Interviewer: A loop phenylalanine stands out at the site where a nanobody is modelled against our target, a DUF2695 domain-containing protein.

The target sequence is: MKTALGSRVAFMKTEDRNRKNAWKAQQRQEAQSAFPLSNVLLESLFQSVETRVENEGCDHTYRFTSGWLSDHQLASTPVLDWLAEHGGFCDCEVVANARDHWEQNK

The starting nanobody is: QVQLVESGGGLVQPGGSLRLSCAASGFTFSDYVMNWYRQVPGQGLEWVTSILPSGLTRYADSVKGRFTVSRDNPKSTVSLQMNSLKPEDTGVYYCMAFHSSNGDDRHWGQGTQVTVSS

A model of the two together, with the target as the first chain:
Amino acid sequence: MKTALGSRVAFMKTEDRNRKNAWKAQQRQEAQSAFPLSNVLLESLFQSVETRVENEGCDHTYRFTSGWLSDHQLASTPVLDWLAEHGGFCDCEVVANARDHWEQNK
Amino acid sequence: QVQLVESGGGLVQPGGSLRLSCAASGFTFSDYVMNWYRQVPGQGLEWVTSILPSGLTRYADSVKGRFTVSRDNPKSTVSLQMNSLKPEDTGVYYCMAFHSSNGDDRHWGQGTQVTVSS
């Protein structure tokens, strides 16, 4: 009976897909739990830094990132460490690398 | 009176090693990202490496695997171990301190010459 055999194969494929999806959801949730700021604040940070880099260029420091943090009266260490852990060691890398990590997991 | 004083530069043959040091005074060292830049003849100022107050590091691709940056917060020093030196590493190496929460607060040293030549 095709139906009985096909149901076993379909069940096995569905269970494998469910395990993969659960693993991806766990990875995303773990990434989100490490975000140093809310998604609203992180979007504001990335947009502000991107605009400044586009208009004024990157001097390969955190010039615009640290300025944004100071303007919002936010502690710099946890944010800069998180940015650096995801490839953002200067304003252009913040926009290019750390933002991509955030976009994939927000 | 903020000061950053680089030392340890010199003449070395290709394949050799040098260790640069940067002694800082006049500010709270542990609040600053420490950086090494170099001025290579015929090129602009080039970022080499950064080390955050926490000790996290990043390297330019051209030096990755050959250079190691470190910091000693109690002694207010940052060091750059340069191994497997090449002629293209020749230049003036500058230490730069950048305040982690104030984008306008940065300080430069006067530089130390590194010459890699036969």

What kind of evidence do we have?

Designer: Every structure and outcome here is a computed view of the interface, and none is a laboratory measurement. Numbering runs sequentially along each chain, without an antibody scheme. Each step makes a substitution in the baseline, the best design so far.

Interviewer: The binder's R58, in CDR2, lies against that phenylalanine, target F89, and forms a salt bridge with target E93. With R58K, would the predicted hold be firmer?

Designer: Yes, firmer, and R58K enters the baseline. Lysine keeps both interactions and also rests against E93. Its slimmer tip may fit this spot more easily than arginine's broad one.

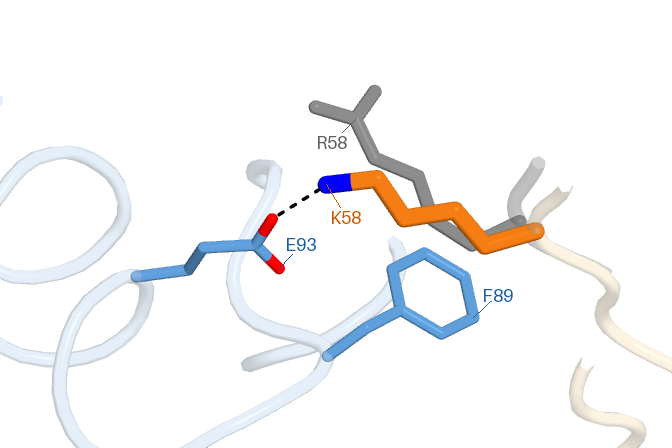
R58K beside target F89 and E93, with the old side chain gray, the new one orange and target residues blue. Each close-up shows one of several predicted models, with close polar atoms joined by dashes; the text follows the consensus of the predictions, so the two can differ.

Interviewer: Binder L52, also in CDR2, sits against target L80 and F89. Does L52Y improve or worsen predicted binding?

Designer: It worsens it greatly. The binder can no longer be placed reliably, so there are no new contacts to read. Tyrosine is probably too bulky for this hydrophobic patch.

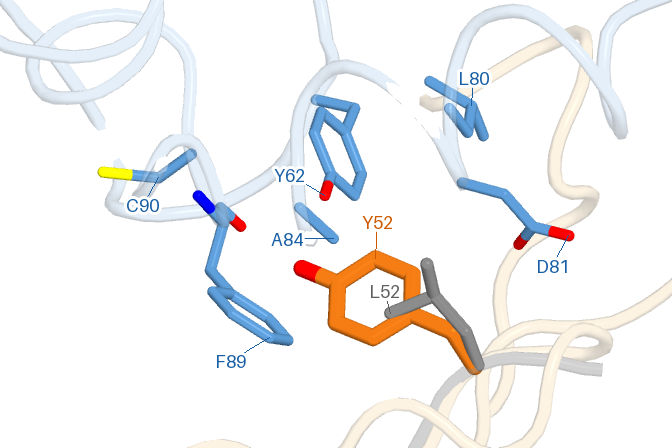
L52Y laid onto the earlier pose, among target Y62, L80, D81, A84, F89 and C90.

Interviewer: L52F offers the same patch a ring without the hydroxyl. Does modelled binding survive intact?

Designer: No, it weakens sharply, again without a dependable placement. The hydroxyl alone therefore cannot explain the tyrosine result, and the space seems to suit leucine better than a rigid ring. L52 stays.

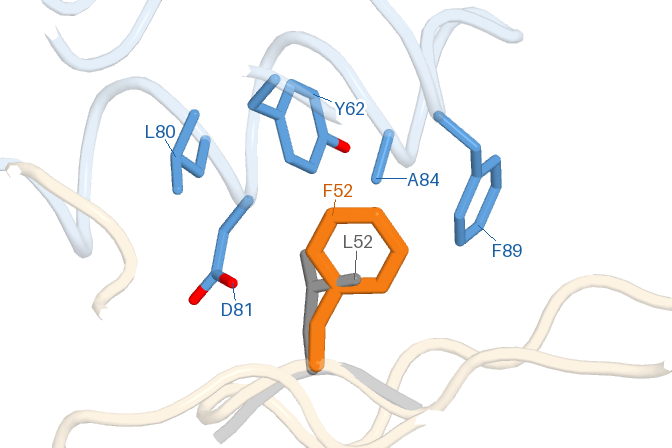
L52F laid onto the earlier pose, among target Y62, L80, D81, A84 and F89.

Interviewer: Binder L56 in CDR2 leans on target D81. Would L56F be expected to grip more firmly?

Designer: No, less firmly. The ring touches D81 and extends along the target helix to A84 and E85. Covering acidic side chains with a nonpolar ring may cost more than the added contact returns.

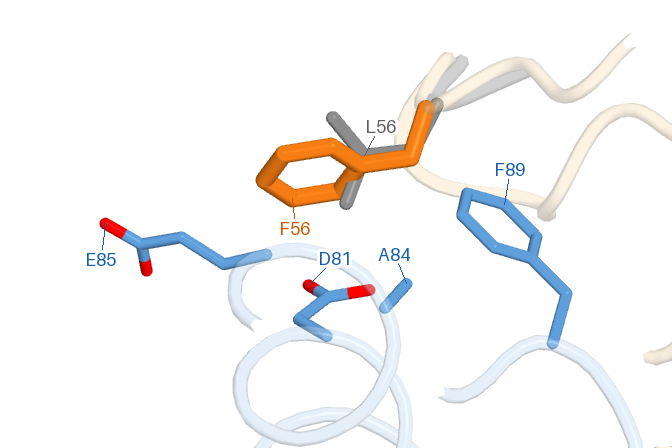
L56F beside target D81, A84, E85 and F89.

Interviewer: What about L56R, putting a positive charge by target D81? Is the prediction better or worse?

Designer: Worse, so L56 remains. Arginine contacts target D81 and E85 and makes a salt bridge with E85, which leaves the loss unexplained. Since both larger replacements lose ground, compactness may matter here.

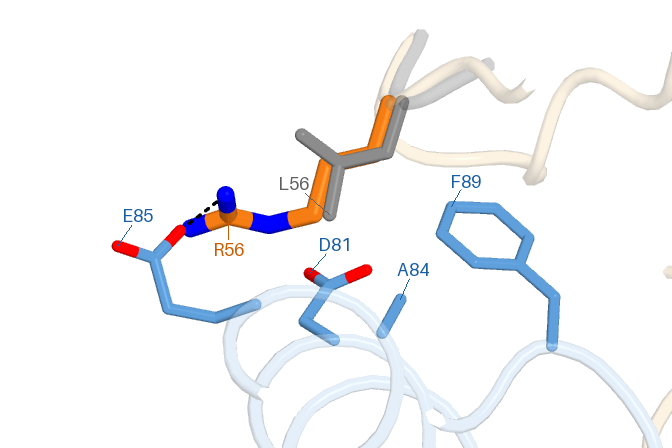
L56R beside target D81, A84, E85 and F89.

Interviewer: Next along CDR2, T57 only grazes target F89. Does predicted binding come through T57L intact?

Designer: No, it falls steeply, and no trustworthy arrangement emerges. So faint a contact hardly accounts for that. Threonine branches at its beta carbon, which favors an extended backbone, and leucine may support the local shape less well.

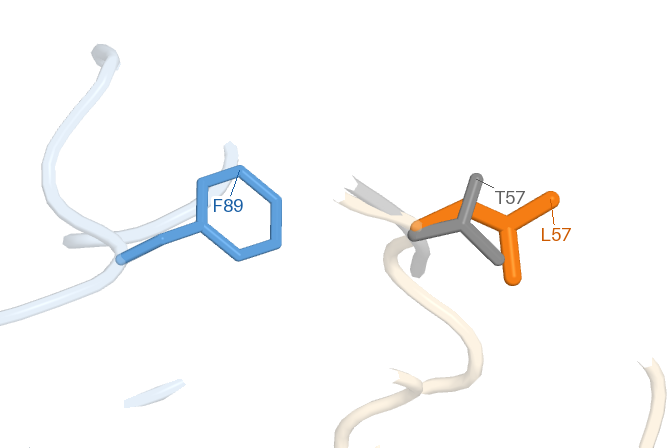
T57L laid onto the earlier pose, near target F89.

Interviewer: In the binder's CDR3, S100 hydrogen-bonds to target S76. Would S100T hold more firmly in the model?

Designer: Yes, and it is carried forward. Threonine retains the hydrogen bond and also meets target L80. Its extra methyl group plausibly adds hydrophobic contact while demanding little room.

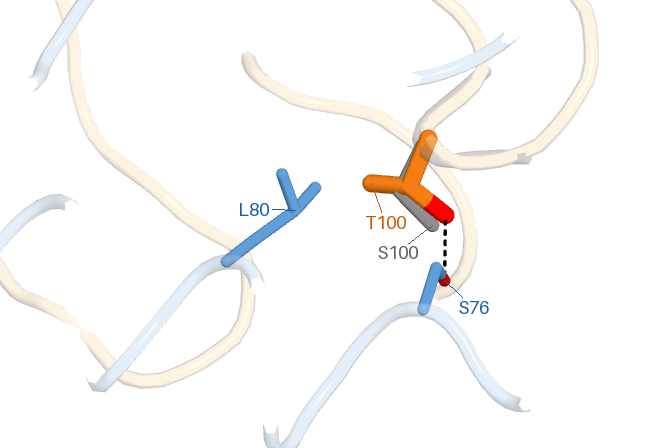
S100T beside target S76 and L80.

Interviewer: Binder V33, in CDR1, rests on target Y62. Does V33Y help or harm computed binding?

Designer: It harms it, and valine stays. The tyrosine contacts target T61 and Y62 and hydrogen-bonds to the Y62 backbone, but binder L52 loses touch with target L80. The larger ring may gain its contacts by disturbing the fit nearby.

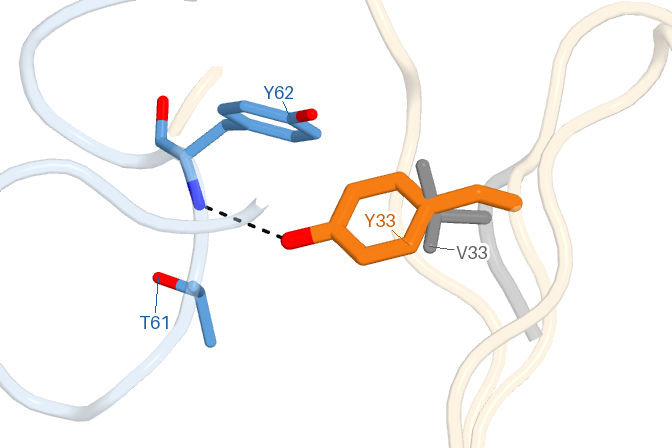
V33Y beside target T61 and Y62.

Interviewer: Binder N102, in CDR3, just brushes target S66. Is binding predicted to survive N102H?

Designer: Yes, intact but no better, so the baseline keeps N102. Histidine skims target S66 and S70, and binder R106 is no longer close to the like charge of target R63. That relief brings no clear gain, and position 102 looks peripheral.

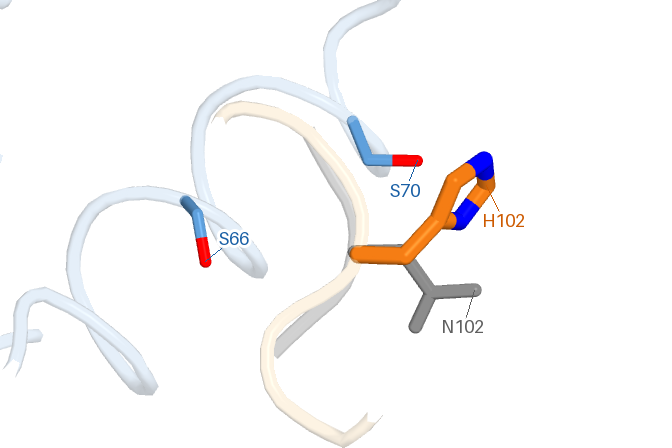
N102H near target S66 and S70.

Interviewer: Binder F98, in CDR3, lies across target T61, Y62, R63 and S66. Would F98Y give a firmer predicted hold?

Designer: Yes, and it joins the baseline. The ring now contacts just T61 and Y62, but gains a hydrogen bond to the Y62 backbone. Elsewhere, binder R106 gains a hydrogen bond to target T61, and binder T100 now bonds to target S76 through its own backbone. Binder V33 leaves target Y62, and binder K58 loses its close fit against target E93 while keeping the salt bridge. The new hydrogen bonds probably outweigh the lost packing.

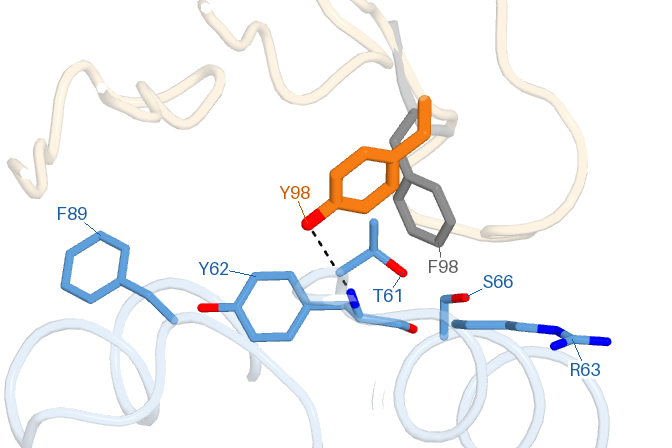
F98Y among target T61, Y62, R63, S66 and F89.

Interviewer: Binder K58 still touches target F89 and pairs with E93. Does K58N improve or worsen the prediction?

Designer: Neither; it looks neutral, and lysine is retained. Asparagine keeps the F89 contact without the salt bridge, which suggests that the charge pair is dispensable.

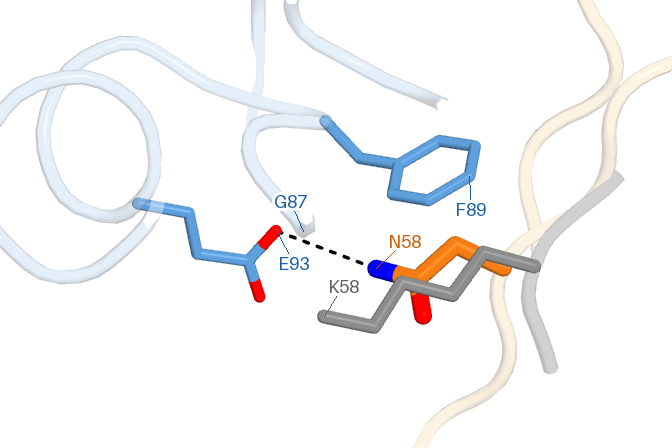
K58N beside target G87, F89 and E93.

Interviewer: And does modelled binding withstand K58I, beside the same target F89 and E93?

Designer: No, it weakens drastically, leaving the binder's position uncertain. Lost charge is an unlikely explanation, given asparagine. Arginine, lysine and asparagine all have polar ends and no beta branch, so isoleucine's shape or its wholly nonpolar character may be responsible.

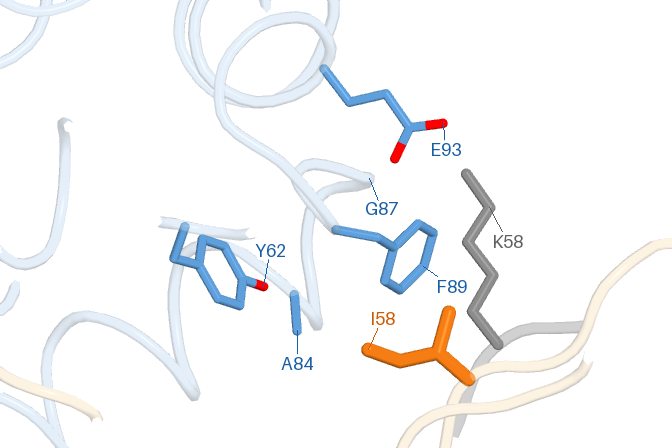
K58I laid onto the earlier pose, among target Y62, A84, G87, F89 and E93.

Interviewer: Binder G103, in CDR3, hydrogen-bonds through its backbone to target S66. Would G103R be expected to hold more tightly?

Designer: No, less tightly, so glycine stays. Arginine reaches target G67 and forms a salt bridge with target D71, but it approaches the positive target R52 and gives up the S66 bond. Binder T100 also rearranges its hydrogen bonding, its backbone turning from target S76 to S66. Repulsion and a reshaped loop could both contribute.

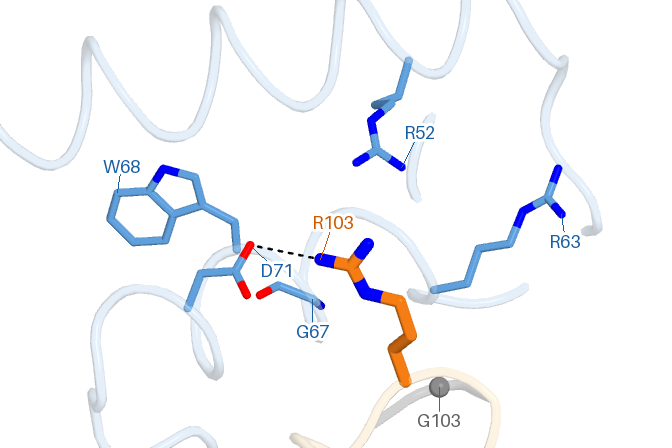
G103R with the old binder laid onto the new pose, among target R52, R63, G67, W68 and D71.

Interviewer: Back at binder T57, with its glancing contact to target F89, does T57V raise or lower predicted binding?

Designer: Neither, and the baseline keeps threonine. Valine touches F89 just as lightly. It shares threonine's size and beta branch but lacks the hydroxyl, so, taken with the leucine result, shape appears to be what counts.

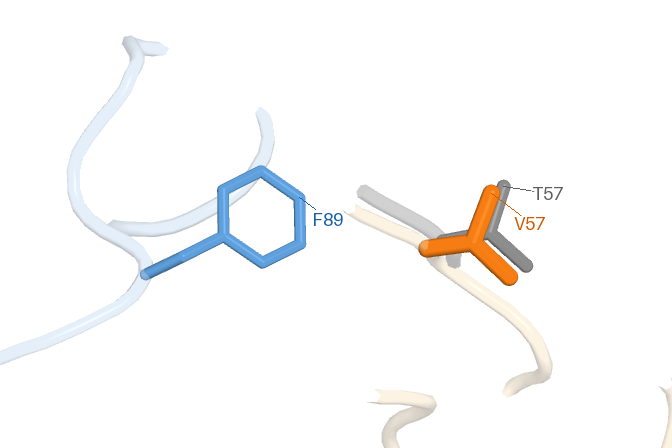
T57V near target F89.

Interviewer: Binder R106, in CDR3, has a salt bridge to target D59 and a hydrogen bond to target T61. Does computed binding survive R106S?

Designer: No, it weakens severely, and the complex cannot be modelled with confidence. Serine is uncharged and probably too short to reach either partner, so R106 looks like an anchor and is kept.

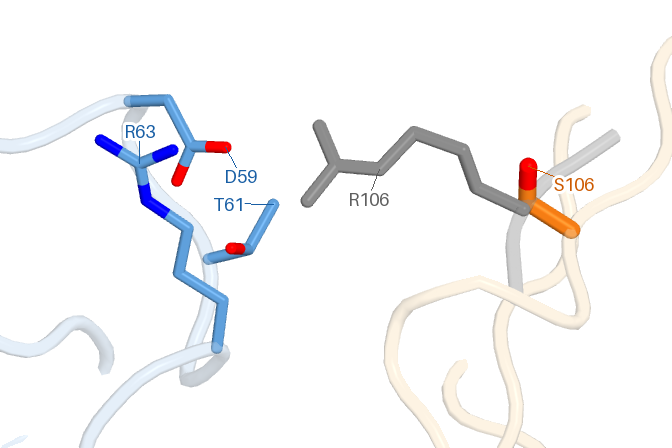
R106S near target D59, T61 and R63.

Interviewer: Binder T100 touches target L80, and its backbone bonds to target S76. Would T100L strengthen the predicted hold?

Designer: No, it is far weaker, and T100 stays. Leucine still meets L80, but its backbone bonds to target S66 instead. Binder G103 loses its own bond to S66, and binder L52 loses L80. The longer side chain seems to displace its neighbors where threonine fits among them.

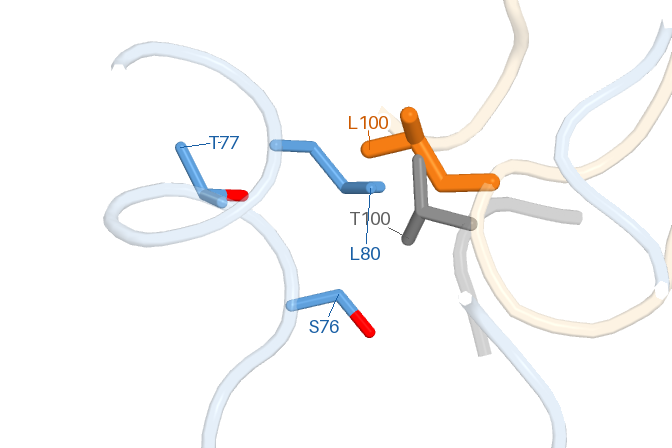
T100L beside target S76, T77 and L80.

Interviewer: Binder D104, in CDR3, lies against target R63 and forms a salt bridge with it. Does D104G improve or worsen modelled binding?

Designer: It worsens it greatly, so aspartate is retained. Glycine makes no consistent contact with the target, and the binder shifts position. The salt bridge probably helps set the binder's orientation, although glycine's flexibility could also unsettle the loop.

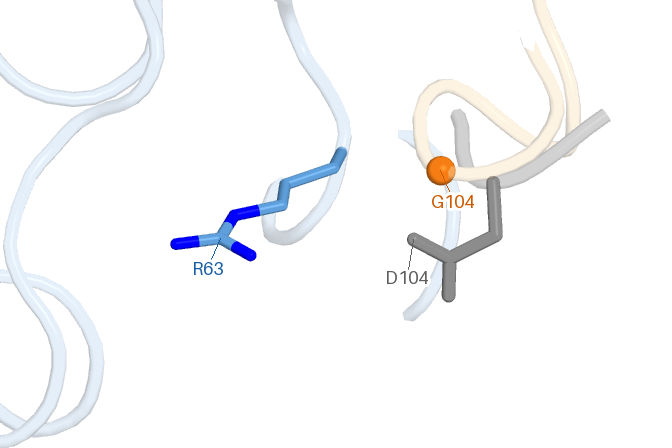
D104G near target R63.

Interviewer: Which design comes out best overall?

Designer: The one carrying R58K, S100T and F98Y. It is predicted to bind far better than the start, and its interface is modelled with confidence.

Its sequence is: QVQLVESGGGLVQPGGSLRLSCAASGFTFSDYVMNWYRQVPGQGLEWVTSILPSGLTKYADSVKGRFTVSRDNPKSTVSLQMNSLKPEDTGVYYCMAYHTSNGDDRHWGQGTQVTVSS

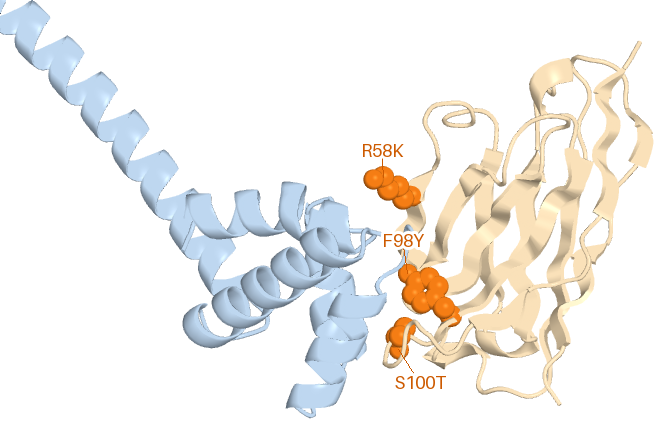
The whole final complex, with the target pale blue, the binder pale orange and the side chains changed by R58K, S100T and F98Y as orange spheres.

Interviewer: What does this target want from a binder?

Designer: In CDR2, the predictions favor moderately sized hydrophobic side chains: L52 against target Y62, L80 and F89, and L56 against target D81 and E85, with binder S54 hydrogen-bonding to D81. Binder position 57 suits a small beta-branched residue, threonine or valine, and position 58 suits lysine or asparagine against target F89.

In CDR3, they favor well-placed polar groups. Binder Y98 bonds to the backbone of target Y62, binder T100 and S101 bond to target S76, and T100 also touches target L80. Binder G103 offers its backbone to target S66. Complementary charges appear especially important, with binder D104 facing target R63 and binder R106 facing target D59.

The predictions argue against stripping away either of those charged side chains, and against aromatic rings at binder positions 33, 52 and 56, arginine at 56 or 103, leucine at 57 or 100, and isoleucine at 58. On this surface they favor small refinements of fit over bulkier side chains, even ones that reach new partners.